Reading a nanobody's interface with a nucleotidyltransferase

The starting design was a 118-residue nanobody that sat against a largely helical surface of its target, a nucleotidyltransferase from the Terrabacteria group.

Target sequence: MDKIDFTPLEKAIKSLDEIIERYNRESYDDAIRDAMIKRFEYTYSLSLRFLNRFLKQMLPEIEDNLTFNEIIRESNRFGLLKTNLEEWTLYRQKRNMSSHTYDEDGAKSLVVVIHNFRDEAHFLLEQLKKNIND

Starting nanobody: QVQLVESGGGLVQPGGSLRLSCAASGFTSDDVWTNWYRQVPGQGLEWVTSIHSDGFALYADSVKGRFTVSRDNPKSTVSLQMNSLKPEDTGVYYCMALEFGDDFDEHWGQGTQVTVSS

Predicted complex (target, then binder):
């Protein structure tokens, strides 16, 4: 596969930007918060998928999908990420949280994590586009 | 084991409509993304639209406003309503599903032909 179409990831990141801006204005609204969490989860999942696809193209000796740890380590080696396994493990933890575990303090912590993730997602998209177009 | 079967393709005149279906089985999780891609003759695969099992949808600019993706949970199907079809929409349409977890495998259907011609 010669080119990877990153448009799905780009659209997801834009959608996450939009809901974060709405949440900053309407943080009292549970529906807005829930939408923001869902778009974080979607964008996180797409980010790993596109990193895995890119890395498999660059490392043709790898026949199976990479593990989470391998994706983050190899992505760092290719300069695709600003952060490392510690930060990404936190993103995965927040992505995997179930049920209504968010009290007020937990909700504030999650918002910080989502903002940090959004910045990382923008960076990795730019890096993926640069490395594919070479 | 995940299986996807597309249906609903055919020949239609410009300006016409078609509805594609993707029947899916074998998922183990509620976190599934279903995607429509198309293979245009002489070009690579082009992403068309994505929908999450919770109903959140994204569209390529070239189809936004003309195509609507939807899901029917009781039937485990994803549908693509294609309106105002153009000759440029001609191609083989594939559904592809992505079930998220530690396994990032893509599951592809066999494809269904859409031909827009007078």
């Amino acid at each position: 596969m010669d080119k990877i179409d990153f448009t799905p990831l780009e659209k997801a990141i834009k959608s996450l930007d939009e809901i974060i801006e709405r949440y900053n204005r309407e943080s009292y609204d549970d529906a807005i918060r829930d939408a923001m969490i869902k778009r974080f989860e979607y964008t996180y999942s797409l980010s790993l998928r596109f990193l895995n696809r890119f890395l498999k193209q660059m490392l043709p000796e790898i026949e199976d999908n990479l593990t989470f740890n391998e994706i983050i380590r190899e992505s760092n080696r290719f300069g695709l990420l600003k952060t490392n396994l510690e930060e990404w493990t936190l993103y995965r933890q927040k992505r995997n949280m179930s049920s209504h575990t968010y009290d007020e303090d937990g909700a504030k912590s999650l918002v910080v994590v989502i903002h940090n993730f959004r910045d990382e997602a923008h960076f990795l998209l730019e890096q993926l586009k640069k490395n594919i177009n070479d | 084991q995940v299986q996807l079967v597309e249906s609903g393709g055919g020949l239609v005149q410009p300006g016409g409509s078609l509805r594609l279906s993707c029947a899916a089985s074998g998922f183990t999780s509620d976190d599934v993304w279903t995607n429509w891609y198309r293979q245009v003759p002489g070009q690579g695969l082009e992403w068309v639209t994505s929908i999450h099992s919770d109903g959140f949808a994204l569209y390529a600019d070239s189809v936004k406003g003309r195509f609507t993706v939807s899901r029917d949970n009781p039937k485990s199907t994803v549908s693509l309503q294609m309106n105002s079809l153009k000759p440029e929409d001609t191609g083989v349409y594939y559904c592809m599903a992505l079930e998220f977890g530690d396994d990032f495998d893509e599951h592809w259907g066999q494809g269904t032909q859409v031909t827009v011609s007078s």

All three binding loops took part. In CDR1, binder W33 lay against target Y42, and D31 formed a salt bridge with target R95. In CDR2, F56 rested on target R39 and Y42, and L58 on target K11 and A12. From the framework, W47 covered target T7, P8 and K11 and made a backbone hydrogen bond with target D5, while D61 paired with target K11.

CDR3 gathered around target R49. Binder L98 and F100 both touched it, F100 also reached target S45, and E106 formed salt bridges with target R49 and R53. Nearby, binder F104 met target L48 and I71, and D105 hydrogen-bonded to target N65. All structures and binding outcomes here were computed, and none was measured.

The first mutant, L98Y+F100R, was expected to bind far more strongly than the start. Tyrosine at binder position 98 lay against target R49, as leucine had. Arginine at 100 gave up the phenylalanine's contacts with target S45 and R49 and settled against target R95, an awkward meeting of positive charges. Binder D103 and F104 gained backbone hydrogen bonds with target N65 and R49, respectively. A better-seated CDR3 may explain the gain, though neither substitution could be credited alone. Both were carried forward as the running best.

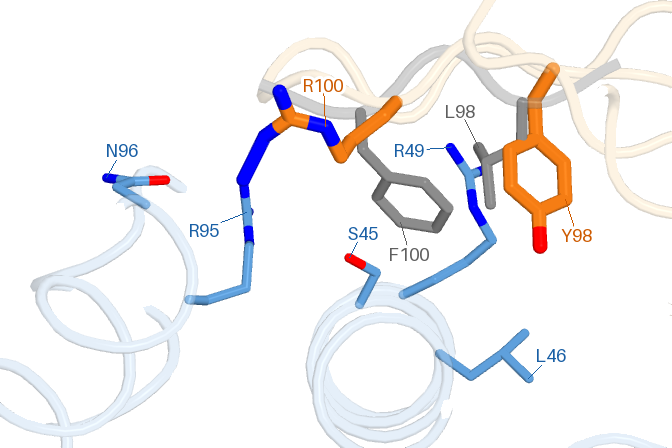
L98Y+F100R near target S45, R49 and R95, with old side chains in gray, new ones in orange and target residues in blue. Throughout, dashed lines are the polar contacts of just the one model drawn; the description keeps to bonds found in a majority of the models.

Carrying F104I, the modelled complex appeared far less stable than the running best. The phenylalanine in CDR3 had nestled among target L48, R49, N52, N65 and I71, and with isoleucine the binder could not be placed reliably. A smaller, branched side chain probably could not cover the surface that the flat ring had.

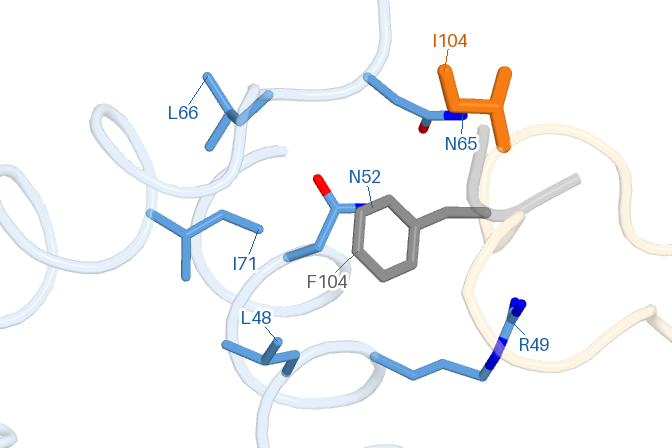
F104I laid onto the earlier pose, among target L48, R49, N52, N65 and I71.

With E106R in the binder, predicted affinity fell sharply. The glutamate had paired with target R49 and R53, and the mutant had no dependable pose. Reversing the charge presumably replaced attraction to those arginines with repulsion.

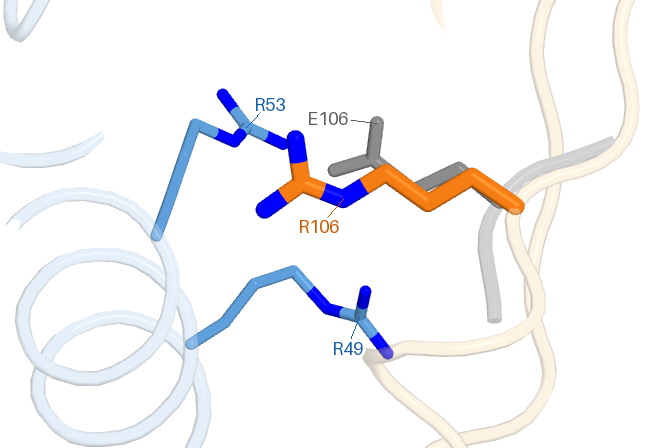
E106R laid onto the earlier pose, beside target R49 and R53.

D102K was expected to bind much more weakly than the running best. The CDR3 aspartate had formed a salt bridge with target R92, whereas lysine found no lasting partner. Binder E106 also lost target R53, F104 lost its backbone hydrogen bond, and that of D103 moved from target N65 to R49. Losing one charge pair seemed to disturb much of the loop.

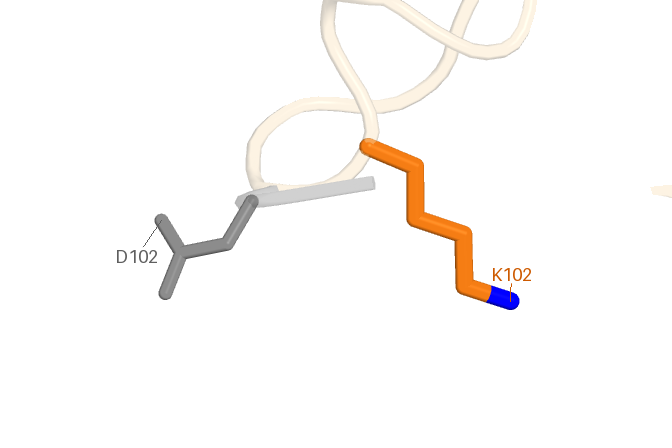
D102K with the old binder laid onto the new pose and no target residue close enough to draw.

For D54E+L58M, the prediction was greatly reduced binding. In CDR2, D54 had hydrogen-bonded to target Y42 and L58 had rested on target K11 and A12. No trustworthy pose emerged afterward. Both substitutions kept the general chemistry but added reach and flexibility, which may have spoiled a close fit at either site.

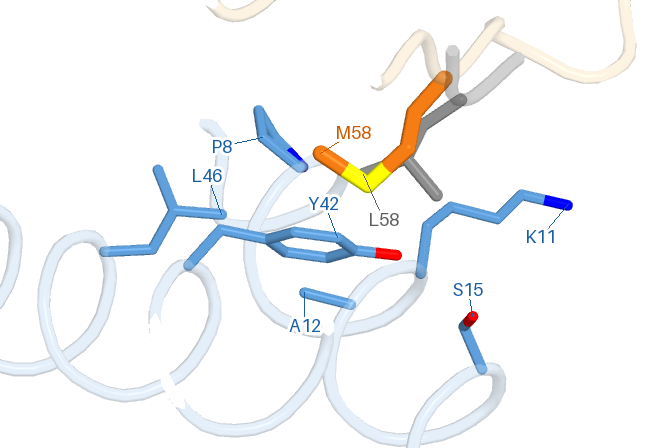
L58M with target P8, K11, A12, S15, Y42 and L46.

Once L58G was introduced, binding was expected to drop far below the running best. Glycine removed the side chain that had covered target K11 and A12, and the binder's placement became uncertain. Lost nonpolar contact and a looser backbone were both plausible causes.

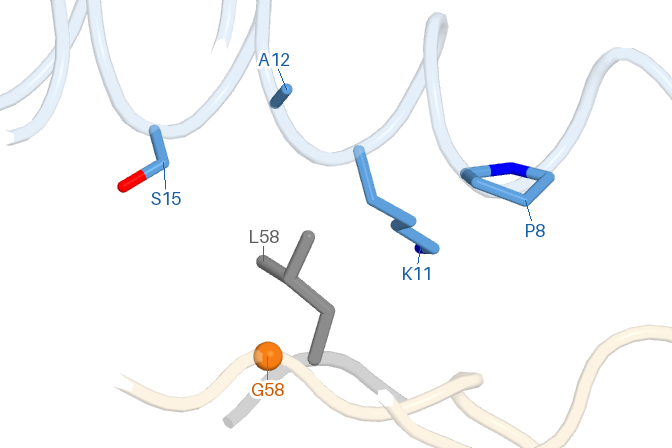
L58G beside target P8, K11, A12 and S15.

The complex carrying D102V+F104L appeared much less stable in the prediction, and the binder sat differently. Valine lost the salt bridge to target R92 and only grazed target R95. Leucine still met target L48, R49, N52 and N65, but lacked the ring's contact with target I71 and the backbone hydrogen bond to target R49. Either substitution could have done the damage.

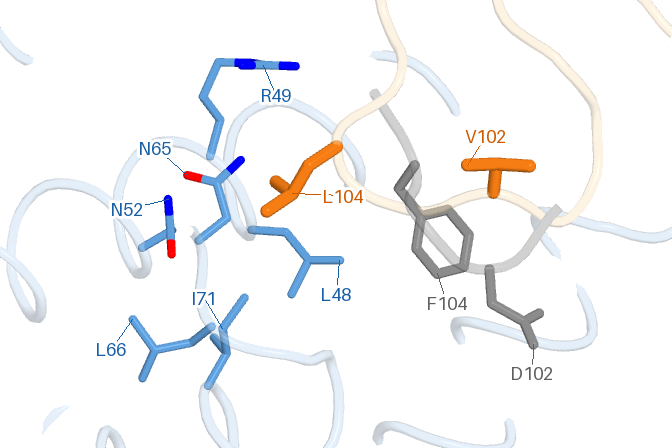
D102V+F104L with the old binder laid onto the new pose, near target L48, R49, N52, N65 and I71.

When the binder carried D102Q, its computed affinity dropped steeply. No reliable pose remained to inspect. Glutamine can form hydrogen bonds but is neutral and longer than aspartate, which suggested that polarity alone could not replace the salt bridge with target R92.

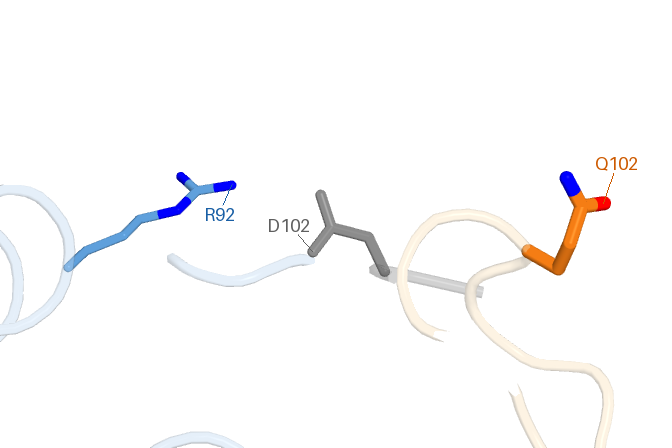
D102Q laid onto the earlier pose, beside target R92.

Compared with the running best, F56Y was expected to hold the target far more weakly. The CDR2 phenylalanine had lain against target R39 and Y42, and the tyrosine version could not be placed with confidence. Its one extra hydroxyl may have been crowded or left without a partner, but no contacts were available to show this.

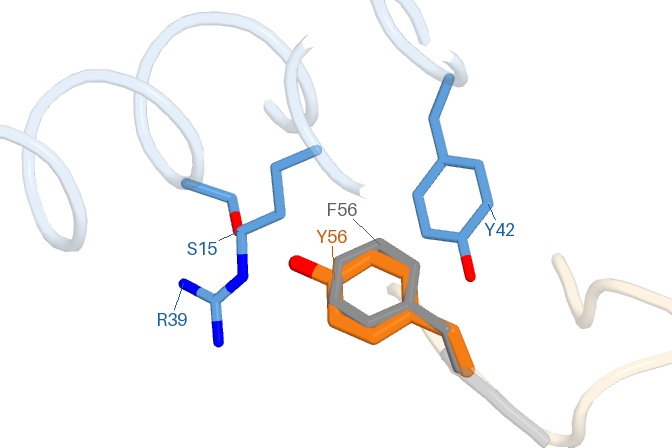
F56Y laid onto the earlier pose, with target S15, R39 and Y42.

The predicted call on D102I+D105N was a large loss of binding. The pose changed, and isoleucine merely brushed target R95 where aspartate had paired with target R92. Binder position 105 went from faint contact with target R49 and N65 to nothing steady. Given the other mutants at 102, the missing salt bridge was the likelier cause.

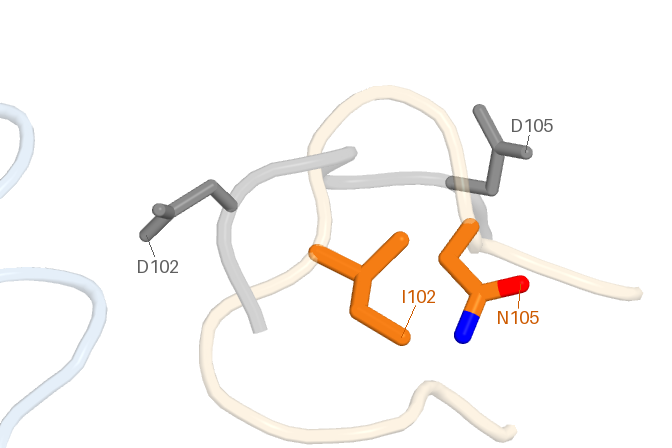
D102I+D105N with the old binder laid onto the new pose and no target residue close enough to draw.

With R100A in place, binding was expected to increase over the running best. Alanine only skimmed target S45, but it removed a positive charge from beside target R95, probably relieving repulsion. Binder D105 regained its hydrogen bond to target N65, and the backbone hydrogen bond of D103 shifted from target N65 to R49. The arginine had arrived in a successful pair, yet it proved dispensable. R100A joined L98Y in the running best.

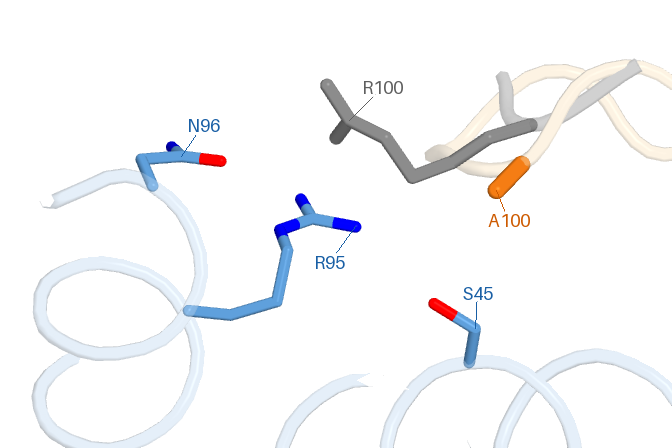
R100A near target S45, R95 and N96.

Carrying H52F, the modelled complex appeared more stable than the running best. The CDR2 histidine had touched target Y42, and phenylalanine kept that contact while reaching target L46. Binder W33 also gained contact with target S45, and D54 now leaned on target Y42. A nonpolar ring likely suited this patch of tyrosine and leucine better than a polar one. H52F was kept.

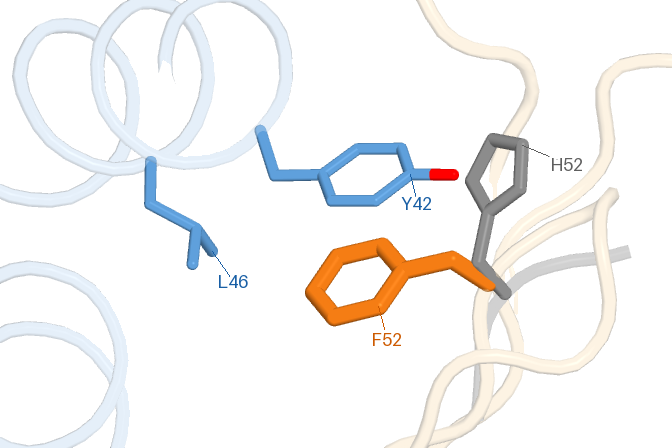
H52F beside target Y42 and L46.

With D105N alone added to that design, predicted affinity held about steady. Asparagine lost the hydrogen bond to target N65. Binder F52 also lost target L46, D102 lost target R92, and F104 lost its backbone hydrogen bond. New contacts from binder D103 to target S45 and R49, including a hydrogen bond to the serine, may have compensated. The substitution was not kept.

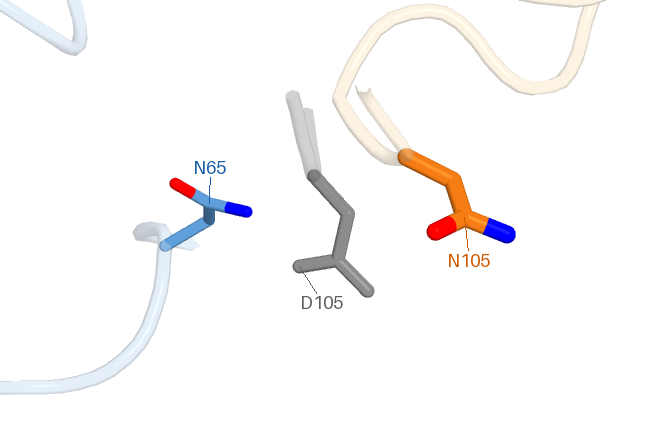
D105N beside target N65.

F52K was expected to bind far more weakly than the running best. The ring had covered target Y42 and L46, and lysine left no convincing pose. A charged group was probably costly to bury against this largely nonpolar patch.

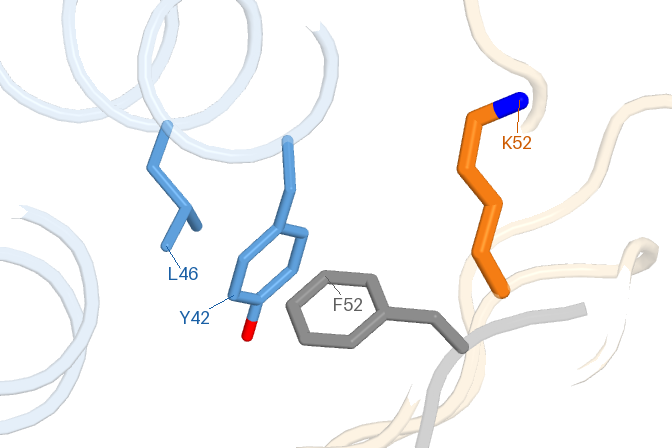
F52K with target Y42 and L46.

The prediction for D31L+D105Q was reduced binding. Binder position 31 had no steady contact in either the running best or the mutant, while glutamine at 105 kept only a glancing touch on target N65 in place of the hydrogen bond. Binder W33 moved from target Y42 and S45 to target L46 and R49, and binder G101 took over from F104 in a backbone hydrogen bond with target R49. These shifts may have mattered, but could not be assigned to either substitution.

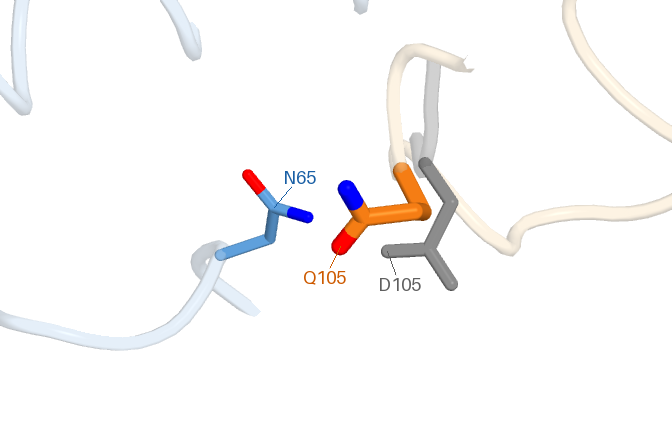
D105Q beside target N65.

Once F52D was introduced, binding was expected to decrease greatly. Aspartate still touched target Y42 but no longer reached target L46. Binder D54 left target Y42 for a salt bridge with target K38, and binder L58 picked up contact with that tyrosine. Together with F52K, this suggested that the site disfavored charge of either sign.

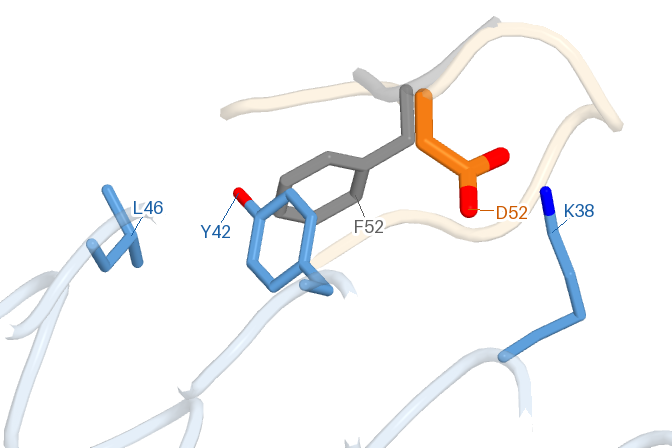
F52D near target K38, Y42 and L46.

Carrying Y59W, the computed complex appeared about as stable as the running best. Both tyrosine and tryptophan at this CDR2 position only grazed target K11, so the larger ring apparently had little to add. The running best stayed as it was.

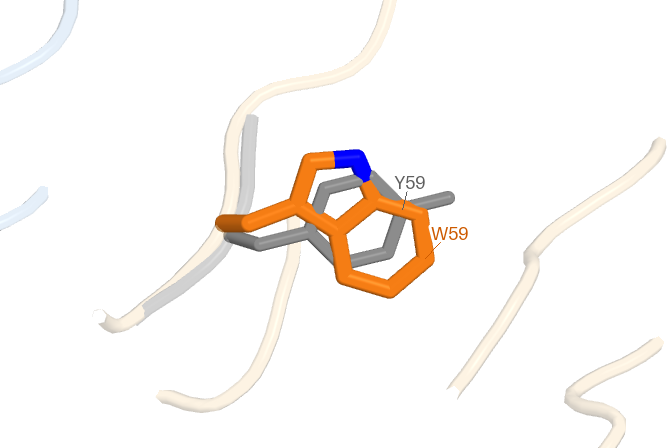
Y59W, with no target residue close enough to draw.

The best design overall was H52F+L98Y+F100A relative to the start. It had a confidently modelled interface and was predicted to bind far better than the starting nanobody.

Final nanobody: QVQLVESGGGLVQPGGSLRLSCAASGFTSDDVWTNWYRQVPGQGLEWVTSIFSDGFALYADSVKGRFTVSRDNPKSTVSLQMNSLKPEDTGVYYCMAYEAGDDFDEHWGQGTQVTVSS

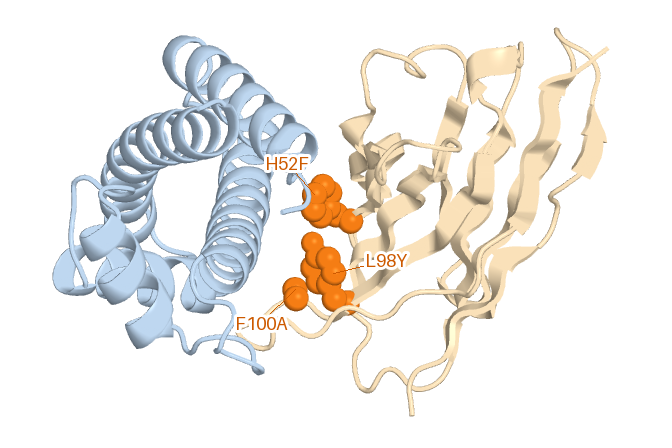
The whole final complex, with the target in pale blue, the binder in pale orange and side chains that differ from the start as orange spheres.

Against this target, the predictions favored an acidic CDR3 facing the arginines, with binder D102 at target R92 and binder E106 at target R49 and R53. Every mutant that replaced either acid fared far worse, although D105N showed that the bridge to target R92 could lapse without a clear cost while D102 remained. Beside target R95, a small neutral alanine at binder position 100 was preferred to arginine. Binder Y98 against target R49 belonged to the best design but was never tested alone.

The predictions also favored phenylalanine at three binder positions: 52 against target Y42 and L46, 56 against target R39 and Y42, and 104 among target L48, N52 and I71. Leucine at 58 was worth keeping over target K11 and A12. Binder W33, W47 and D61 made contacts but went untested, while Y59W and D105N were tolerated without gain. The changes to avoid were positive charge near the target's arginines, either charge at position 52, stripping the side chain from 58, and even modest-looking swaps of the rings at 56 and 104.